# Reading a nanobody interface on a class E sortase, one change at a time

The patch this nanobody covers has a greasy middle and a charged rim. Its center is a short apolar stretch near the start of the target chain, flanked by a neighboring strand. Around that sit acidic and basic side chains from loops, a helix, another strand and the far end of the chain. The target is a class E sortase from Actinomycetota, and the stretch used here may be only one domain of it. Sortases are bacterial enzymes, best known for attaching proteins to the cell surface.

Every structure and outcome below is a structure prediction model's opinion of the interface; nothing was measured at the bench. Each round puts one or more changes into the best design so far, which I call the reference. Try calling each result before you read on.

Target sequence: MRARAEAGEPLGRVRMPTIGVSTVFVEGTDTDSLRSGPGHYPGTPLPGARGTVAIAGHRTTYGAPFRKLDRLRRGHRVQVETSYGRFTYTVERIQIVAPTALWVTRRVGHDRLVLTACHPLYSAAQRIVVFARLTGSKPR

Starting nanobody: EVQLVESGGGLVQAGGSLRLSCVASGITLEGNHTAWYRQPPGNERDWVATIYRDREKYADSVKGRFTVSRDNAKNTLYLQMNSLEPEDTATYYCWDFQAMIWGQGTLVTVSS

Predicted complex (target, then binder):
Amino acid sequence: MRARAEAGEPLGRVRMPTIGVSTVFVEGTDTDSLRSGPGHYPGTPLPGARGTVAIAGHRTTYGAPFRKLDRLRRGHRVQVETSYGRFTYTVERIQIVAPTALWVTRRVGHDRLVLTACHPLYSAAQRIVVFARLTGSKPR
Amino acid sequence: EVQLVESGGGLVQAGGSLRLSCVASGITLEGNHTAWYRQPPGNERDWVATIYRDREKYADSVKGRFTVSRDNAKNTLYLQMNSLEPEDTATYYCWDFQAMIWGQGTLVTVSS
């Protein structure tokens, strides 16, 4: 498996049935990448890999893929489907943090996905962060 | 049944050109991210190019030489490959991010 994707490369589809999300996500969190959909944080592992995978998304612009991110609750599923596998993450908690809270992408004692977006709606003052543990993996 | 069928591969001399096609059935390509990947012999599949609406993105290794396009009436994705080099030798695959399926691939061999 590759250690990195190229900037702008579409990586797969993220689905959150509880909040009606199904959208393509790309490599990169720069402005241009996030116009196309949610973006994978460069420097974090690709989905399904060991460690903490992080994906950012807009809440109010460019299709607002993460508008309803604040409606996720413990136990809700986040599905990530790529060309190399399908991965299920289960939400454990949601937290509001400062935009500079780098610790949210730190490695922890389990494999997880972190979803981030601006908070509150129409503001970039803070970030809403969803933490989800890897609970299913089905290679292609 | 959703199918993606690639064609247009073959043997070509370095510096030459080739146009690949990917015909989709059972799914509409318009409005979705659709991409070309390639798998060099003995290696993993690498991303080549993506088209989404009117936006095209390319891997650095092909930028300026390859062009991805889509004909919505024919439900067909194209890859125009110019200035081909031996390192472009690979099986080329079409991939659609809605259907999440591969085509069967078309082999491109670039000789010196």

Numbering simply counts along each chain, so the nanobody positions are not in an antibody scheme.

On the target, the apolar center is Pro10, Leu11, Gly12 and Val24, with Val26 close by. The charged rim includes Glu6, Glu9, Arg13, Asp32, Glu81 and Arg140. In the starting model, the binder's Phe97 (CDR3) sat on the apolar center, and its backbone hydrogen-bonded to target Arg13. Binder His33 (CDR1) packed on Val24, Thr50 (CDR2) on Pro10, and framework Trp47 on Glu6, Glu9 and Pro10. Binder Met100 and Trp95, both CDR3, covered Glu81, Thr82 and Ser83, while Lys57 (CDR2) paired with Asp32.

## Round 1: Arg55→Pro

Arg55 is in the binder's CDR2, where it only grazed target Arg35 and Ser36. Arg55→Pro was classed as affinity-neutral by the model, so the reference stayed as it was. Pro55 had no lasting target contact. The salt bridge from binder Lys57 to target Asp32 also disappeared, while binder Trp95 picked up packing on Arg140. Arg55 had been doing little in the model, which probably explains why losing it cost little.

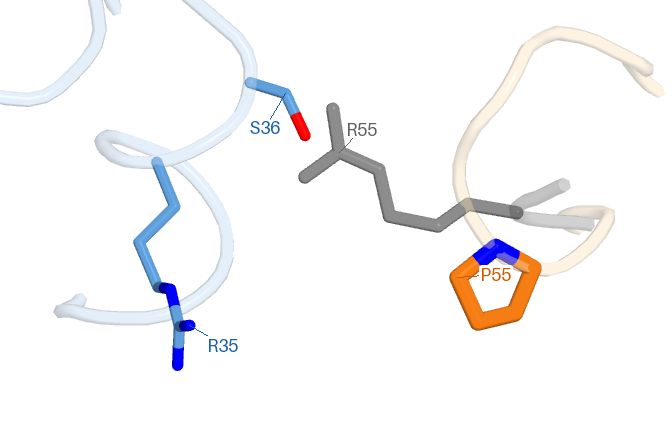
Close-up of Arg55→Pro with target residues Arg35 and Ser36; the old side chain is gray, the new one orange and the target's residues blue. Here and below, any dashes link polar atoms that lie close in one sampled model; only those that persist from model to model count as bonds in the text.

## Round 2: Arg55→Val + Ala59→Tyr + Met100→Leu

Two of these positions are in CDR2: Arg55, still grazing target Arg35 and Ser36, and Ala59, lightly touching Glu6. Met100, in CDR3, packed on target Glu81 and Thr82. Swapped into the reference together, the three changes were not predicted to alter binding noticeably, and none was kept. Tyr59 now packed on Glu6, and Leu100 kept Glu81 while its backbone bonded to Arg140. Val55 touched nothing steadily, and the Lys57–Asp32 salt bridge was lost again. Gains and losses may simply have offset each other; the set can't be split further.

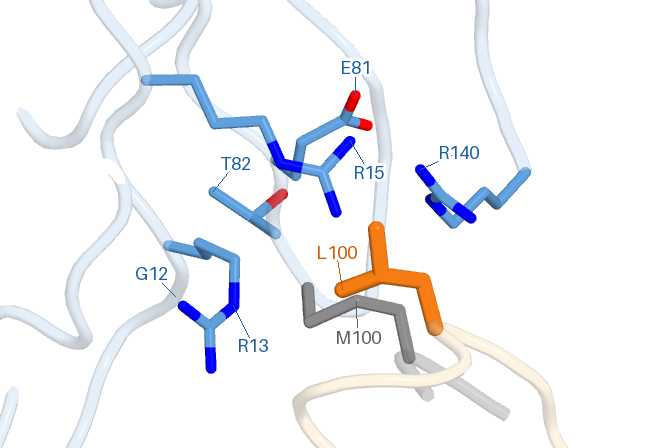
Close-up of Met100→Leu, with target residues including Arg13, Glu81, Thr82 and Arg140.

## Round 3: Phe97→Arg

Phe97 sat in the middle of CDR3, packed on target Pro10, Leu11, Gly12 and Val24, with its backbone bonded to Arg13. The binding call for Phe97→Arg was far weaker than the reference, by prediction, and phenylalanine stayed. The model gave no placement of the variant worth trusting, so there are no new contacts to read. The likely problem is a positive charge put where the target offers apolar surface and an arginine of its own.

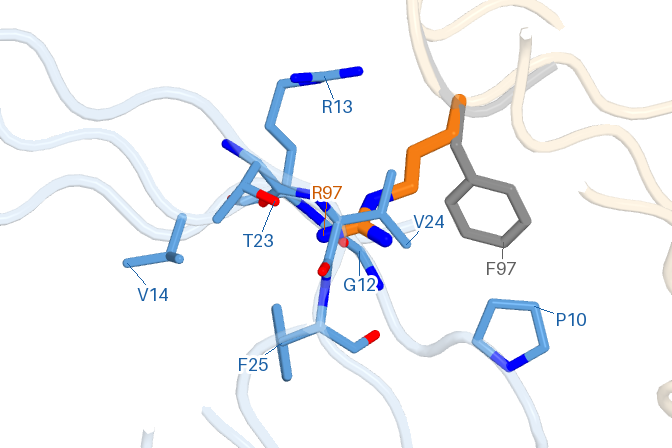
Phe97→Arg laid onto the earlier design's pose, near target residues Pro10, Gly12, Arg13 and Val24.

## Round 4: Thr50→Ser

Thr50, in CDR2, packed on target Pro10. The Thr50→Ser variant was predicted to gain a great deal of affinity for the target, and it became the new reference. Ser50 still packed on Pro10, and binder Lys57 gained packing on target Gly8. Serine is the smaller residue and may allow a closer fit, but contacts this similar don't really explain so large a shift.

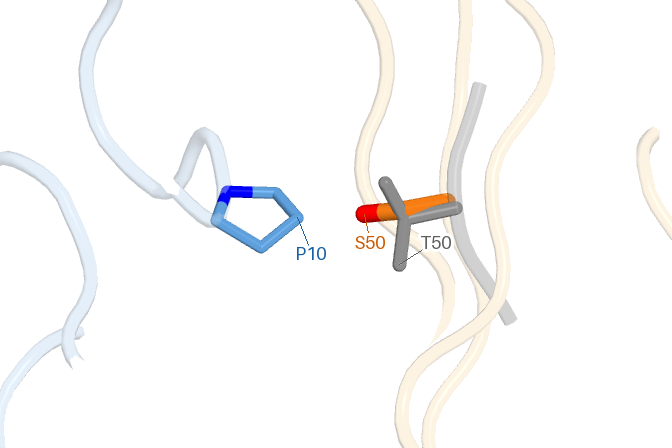
Close-up of Thr50→Ser beside target residue Pro10.

## Round 5: Trp95→Tyr

Trp95 opens the binder's CDR3 contacts and packed on target Ser83. Grafting Trp95→Tyr onto the reference was predicted to loosen its grip plainly, so tryptophan was retained. Tyr95 still reached Ser83, but losses appeared elsewhere: Lys57 left Gly8, and Phe97 lost both its packing on Val24 and its backbone bond to Arg13. Tyrosine's smaller ring system probably supports the neighboring loop less well.

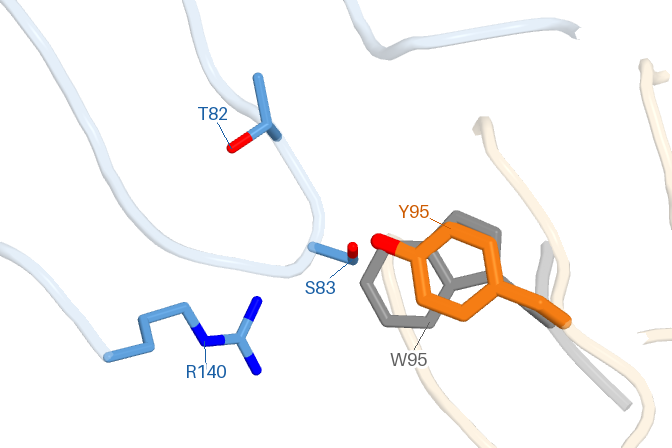
Close-up of Trp95→Tyr with target residues Thr82, Ser83 and Arg140.

## Round 6: Met100→Trp

Met100, in CDR3, lay against target Glu81 and Thr82. If you made Met100→Trp in this binder, predicted binding went sharply down, and methionine stayed in the reference. Trp100 actually touched more of the target, adding Gly12 and Arg13. In exchange, binder Trp47 lost Glu6, Trp95 lost Ser83 and Phe97 lost Leu11. The bulky ring seems to have won its own contacts at its neighbors' expense.

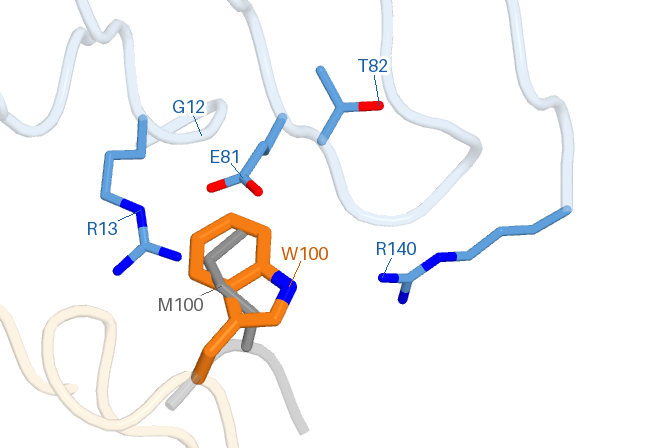
Close-up of Met100→Trp with target residues Gly12, Arg13, Glu81, Thr82 and Arg140.

## Round 7: His33→Trp + Arg55→Thr + Phe97→Leu

His33, in CDR1, packed on target Val24. Arg55 had by now become busier, with a salt bridge to Asp32 and a hydrogen bond to Ser36. Phe97 still covered Pro10, Leu11, Gly12 and Val24. The triple mutant was classed as affinity-enhancing, a plain predicted improvement, and all three changes were carried forward. Trp33 spread over Pro10, Val24, Val26 and Ser36. Leu97 gave up Leu11 but kept the rest, including its backbone bond to Arg13, while Thr55 made no steady contact. Binder Tyr37 now reached Glu9 and Pro10. The broader apolar cover from Trp33 may have helped, but no single change can take the credit.

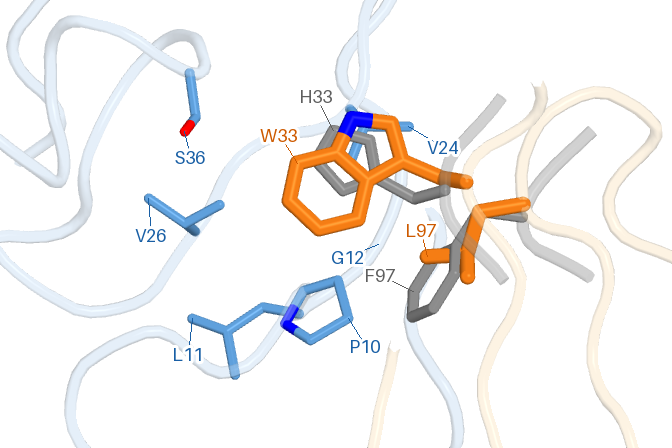
Close-up of His33→Trp and Phe97→Leu, with target residues including Pro10, Leu11, Val24, Val26 and Ser36.

## Round 8: Asn32→Asp + Trp33→His + Leu97→Phe

This set put the original residues back at 33 and 97 and added a change at CDR1 residue Asn32, which touched nothing steadily. Trp33 and Leu97 held the apolar contacts just described. Swapped into the reference, the trio was predicted to leave binding about level, so the reference was unchanged. His33 fell back to Val24 alone, Phe97 regained Leu11 but dropped Val24, and Tyr37 lost Glu9 and Pro10. Asp32 on the binder stayed clear of the target. The contacts don't explain why so many losses went unpunished, and the result leaves the source of the previous gain open.

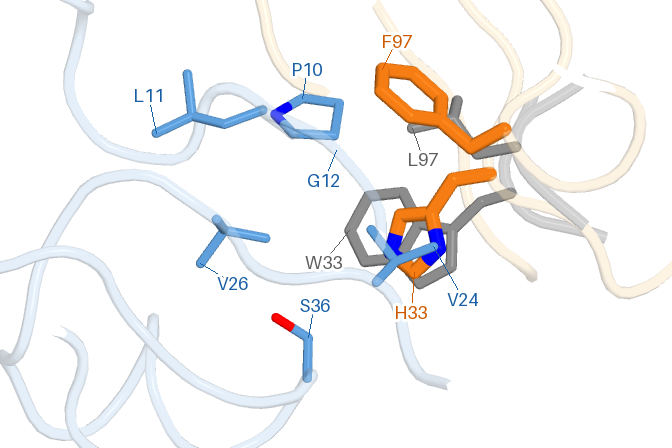
Close-up of Trp33→His and Leu97→Phe, with target residues including Pro10, Leu11, Val24, Val26 and Ser36.

## Round 9: Trp33→Ser + Ala59→Trp + Leu97→Lys

Trp33 and Leu97 shared the target's Pro10 and Val24, while CDR2 residue Ala59 lightly brushed Glu6. The binding call was much weaker than the reference, again a prediction, and the set was dropped. No dependable pose came back, so the new contacts are unknown. Replacing two apolar side chains with a small polar one and a charged one probably stripped the center of its cover, though the contribution of Trp59 can't be separated.

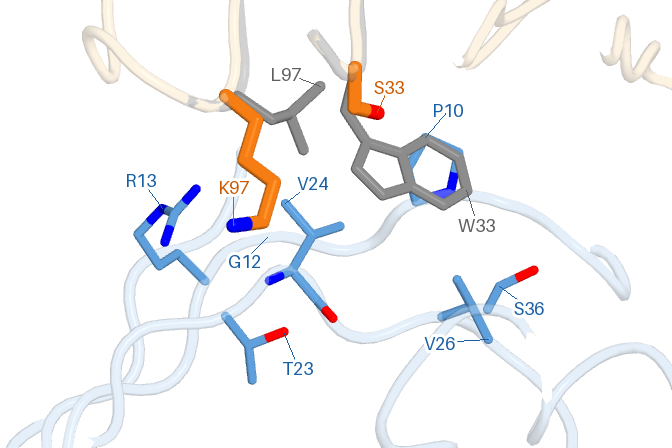
Trp33→Ser and Leu97→Lys laid onto the earlier design's pose, near target residues including Pro10, Arg13, Val24 and Val26.

## Round 10: Trp33→Leu + Leu97→Val + Gln98→Met

Trp33 covered Pro10, Val24, Val26 and Ser36, and Leu97 packed on Pro10, Gly12 and Val24. Beside it in CDR3, Gln98 hydrogen-bonded to target Arg13. This variant was predicted to lose much of its affinity, and the reference stood. Leu33 kept only Pro10 and Val24, while Val97 and Met98 both ended up against Arg13. All three new residues are apolar, so greasiness alone evidently wasn't enough; the smaller side chains at 33 and 97 probably covered less of the center.

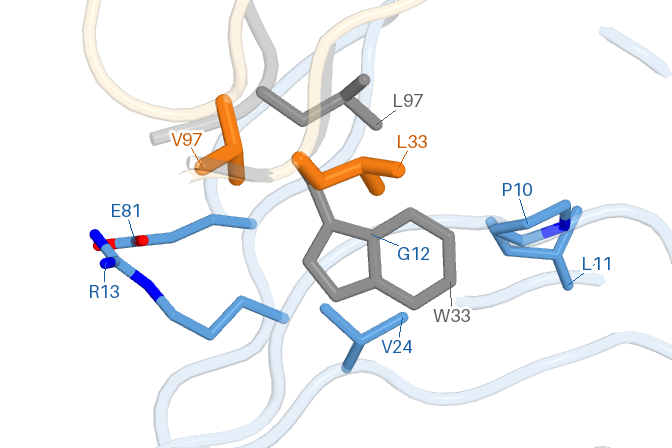
Close-up of Trp33→Leu and Leu97→Val, with the old binder laid onto the new pose and target residues including Pro10, Arg13 and Val24.

## Round 11: Ala35→Glu + Ser50→Tyr + Ala59→Lys

Ala35, at the end of CDR1, just grazed target Pro10. Ser50 packed on that same proline, and Ala59 skimmed Glu6. Grafting this trio onto the reference was predicted to loosen its grip severely, and none of it was kept. The model offered no trustworthy pose. A charge and a bulky ring arriving together beside Pro10 are the likely trouble, but the three can't be told apart.

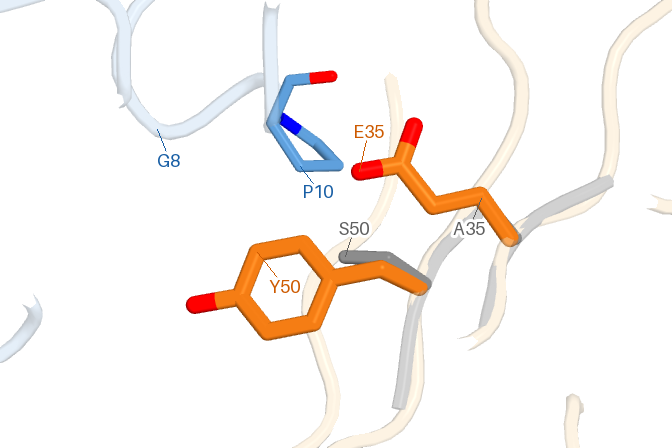
Ala35→Glu and Ser50→Tyr laid onto the earlier design's pose, near target residues Gly8 and Pro10.

## Round 12: Lys57→Leu

Lys57, in CDR2, formed a salt bridge with target Asp32. If you made Lys57→Leu here, predicted binding dropped heavily, so lysine stayed. Leu57 packed on Gly8 instead, and binder Met100 regained Thr82. Leucine can't pair with an acid, which is the natural suspect. Still, the same salt bridge vanished in the first two rounds without a predicted penalty, so its loss may not be the whole story.

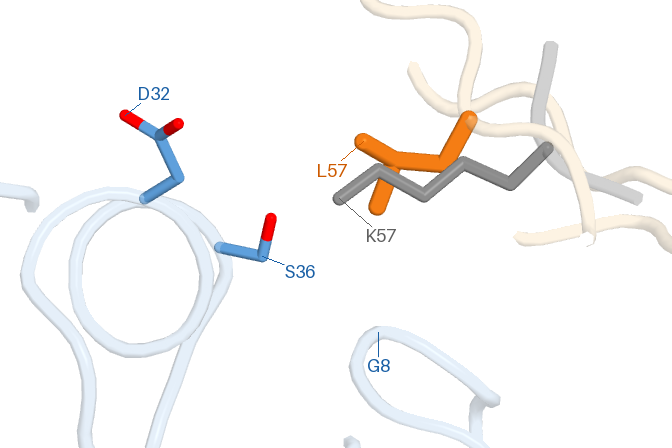
Close-up of Lys57→Leu with target residues Gly8, Asp32 and Ser36.

## Round 13: Tyr52→His

Tyr52 is in CDR2 but had no steady contact with the target. Tyr52→His was classed as affinity-enhancing, a plain predicted gain, and histidine joined the reference. His52 made no steady contact either, and no other contact changed. Any benefit would have to be indirect, and the contacts don't show what it is.

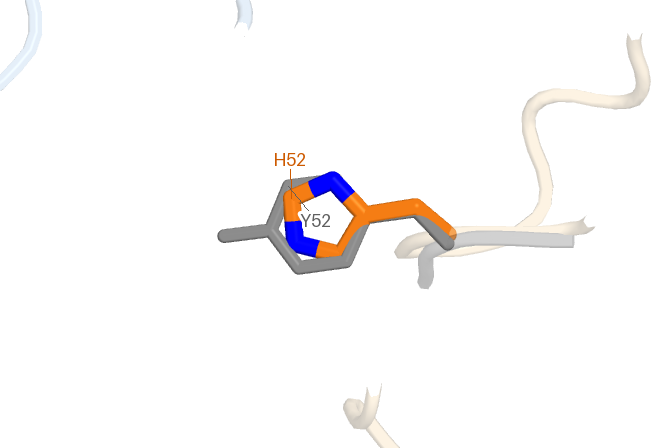
Close-up of Tyr52→His, with no target residue near enough to be drawn.

## Round 14: Met100→Gln

Met100 now packed on target Arg13 and Glu81. Swapped into the reference, Met100→Gln was predicted to impair binding badly, and methionine kept its place. The variant had no reliable pose. Glutamine is of similar length but polar, so the likely loss is methionine's apolar packing against the longer side chains there.

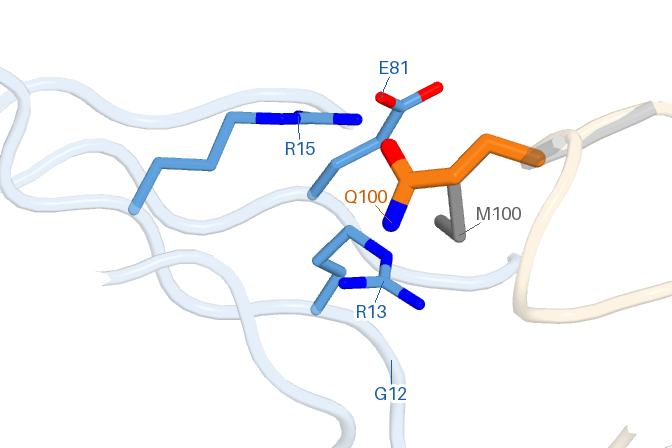
Met100→Gln laid onto the earlier design's pose, near target residues Gly12, Arg13, Arg15 and Glu81.

## Round 15: Leu97→Ile

Leu97 packed on target Pro10, Gly12 and Val24, with its backbone bonded to Arg13. The binding call for Leu97→Ile was far weaker than the reference, as predicted, and leucine remained. Ile97 kept all the packing, but the backbone bond to Arg13 moved to Gln98. Binder Tyr37 lost its packing on Glu9, and Glu44 its hydrogen bond to Arg2. Since size and polarity barely changed, side-chain shape is the likelier culprit.

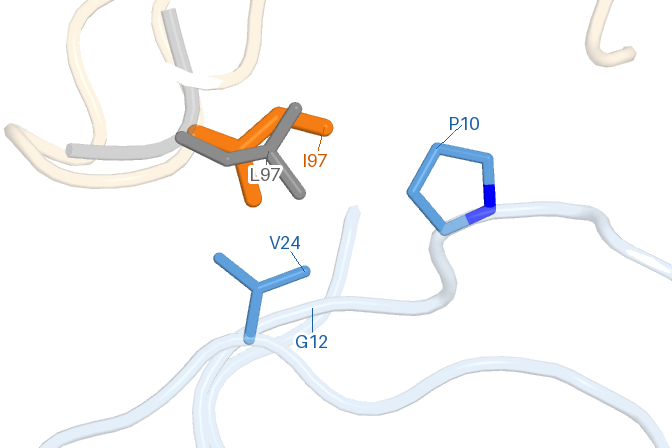
Close-up of Leu97→Ile with target residues Pro10, Gly12 and Val24.

## Round 16: Gln98→Glu

Gln98, in CDR3, only skimmed target Arg13. The Gln98→Glu variant was predicted to keep roughly the reference's affinity, so glutamine stayed. Glu98 did form a salt bridge with Arg13, as its charge would suggest. That pair perhaps brought little net benefit because freeing charged groups from water has a cost.

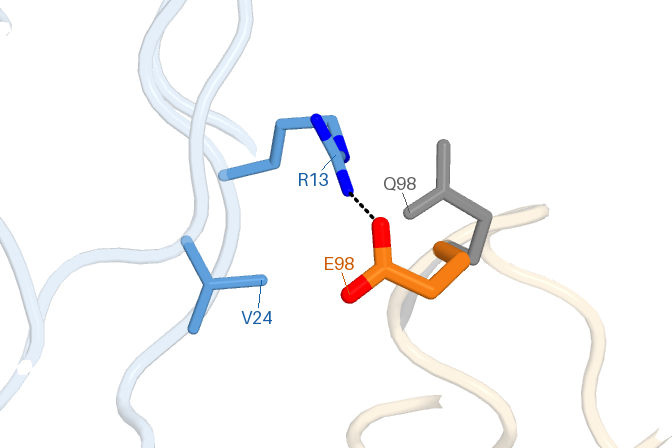
Close-up of Gln98→Glu with target residues Arg13 and Val24.

## Round 17: Trp33→Tyr + Ala35→Lys + Gln98→Lys

Trp33 covered Pro10, Val24, Val26 and Ser36; Ala35 grazed Pro10, and Gln98 brushed Arg13. Grafting the three onto the reference was predicted to loosen its grip drastically, and all were rejected. No pose was dependable enough to read. Two added positive charges, one of them beside target Arg13, are a reasonable suspicion, but the share due to Tyr33 is unknown.

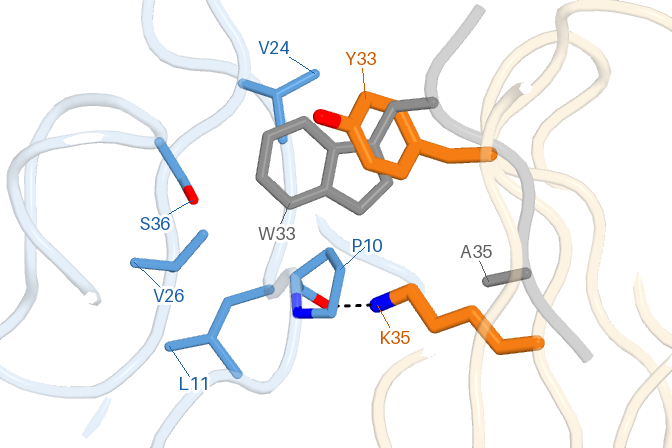
Close-up of Trp33→Tyr and Ala35→Lys with target residues Pro10, Leu11, Val24, Val26 and Ser36.

## Round 18: Leu97→Gly

Leu97 was still packing on target Pro10, Gly12 and Val24. If you made Leu97→Gly, predicted binding went far down, and leucine was kept. Gly97 held the backbone bond to Arg13 but had no side chain to pack. Binder Trp95 moved onto Pro10 and Val24, and Met100 onto Gly12, without making up the difference. The missing apolar side chain is the probable reason.

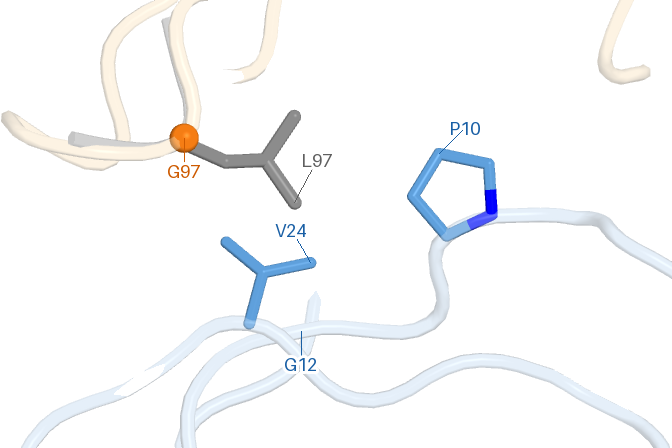
Close-up of Leu97→Gly with target residues Pro10, Gly12 and Val24.

## The final design and what this target wants

The best design overall was the reference from round 13. It carries His33→Trp, Thr50→Ser, Tyr52→His, Arg55→Thr and Phe97→Leu, and was predicted to bind far better than the start.

Final nanobody: EVQLVESGGGLVQAGGSLRLSCVASGITLEGNWTAWYRQPPGNERDWVASIHRDTEKYADSVKGRFTVSRDNAKNTLYLQMNSLEPEDTATYYCWDLQAMIWGQGTLVTVSS

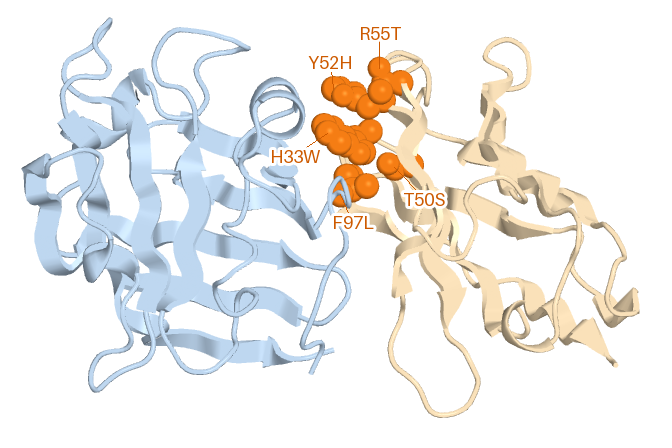
The whole final complex, target pale blue and binder pale orange, with the side chains that differ from the start as orange spheres.

The predictions favor an apolar CDR3 residue at binder position 97, over target Pro10, Gly12 and Val24. Leucine and phenylalanine both served there. Arginine, isoleucine and glycine each failed alone, so the position appears to need the right shape as well as greasiness. At 100, methionine suits the strip by Arg13 and Glu81; tryptophan and glutamine were both heavily marked down, while leucine passed within a set. Tryptophan is favored over tyrosine at 95.

At position 33, a broad aromatic such as tryptophan covers the most apolar surface, but histidine held level in a set, so its advantage is unproven. Near Pro10, small residues look best: serine at 50 was strongly favored over threonine, and alanine at 35 was never improved upon, though its replacements came only in sets. Lysine at 57 is worth keeping near Asp32, even if the salt bridge isn't the full reason.

Position 55 looks tolerant, and histidine at 52 is favored for reasons the contacts don't reveal. At 98, a new salt bridge to Arg13 bought nothing noticeable. Above all, the predictions advise against placing charge over the apolar center, and against judging a change by its own new contacts while its neighbors lose theirs.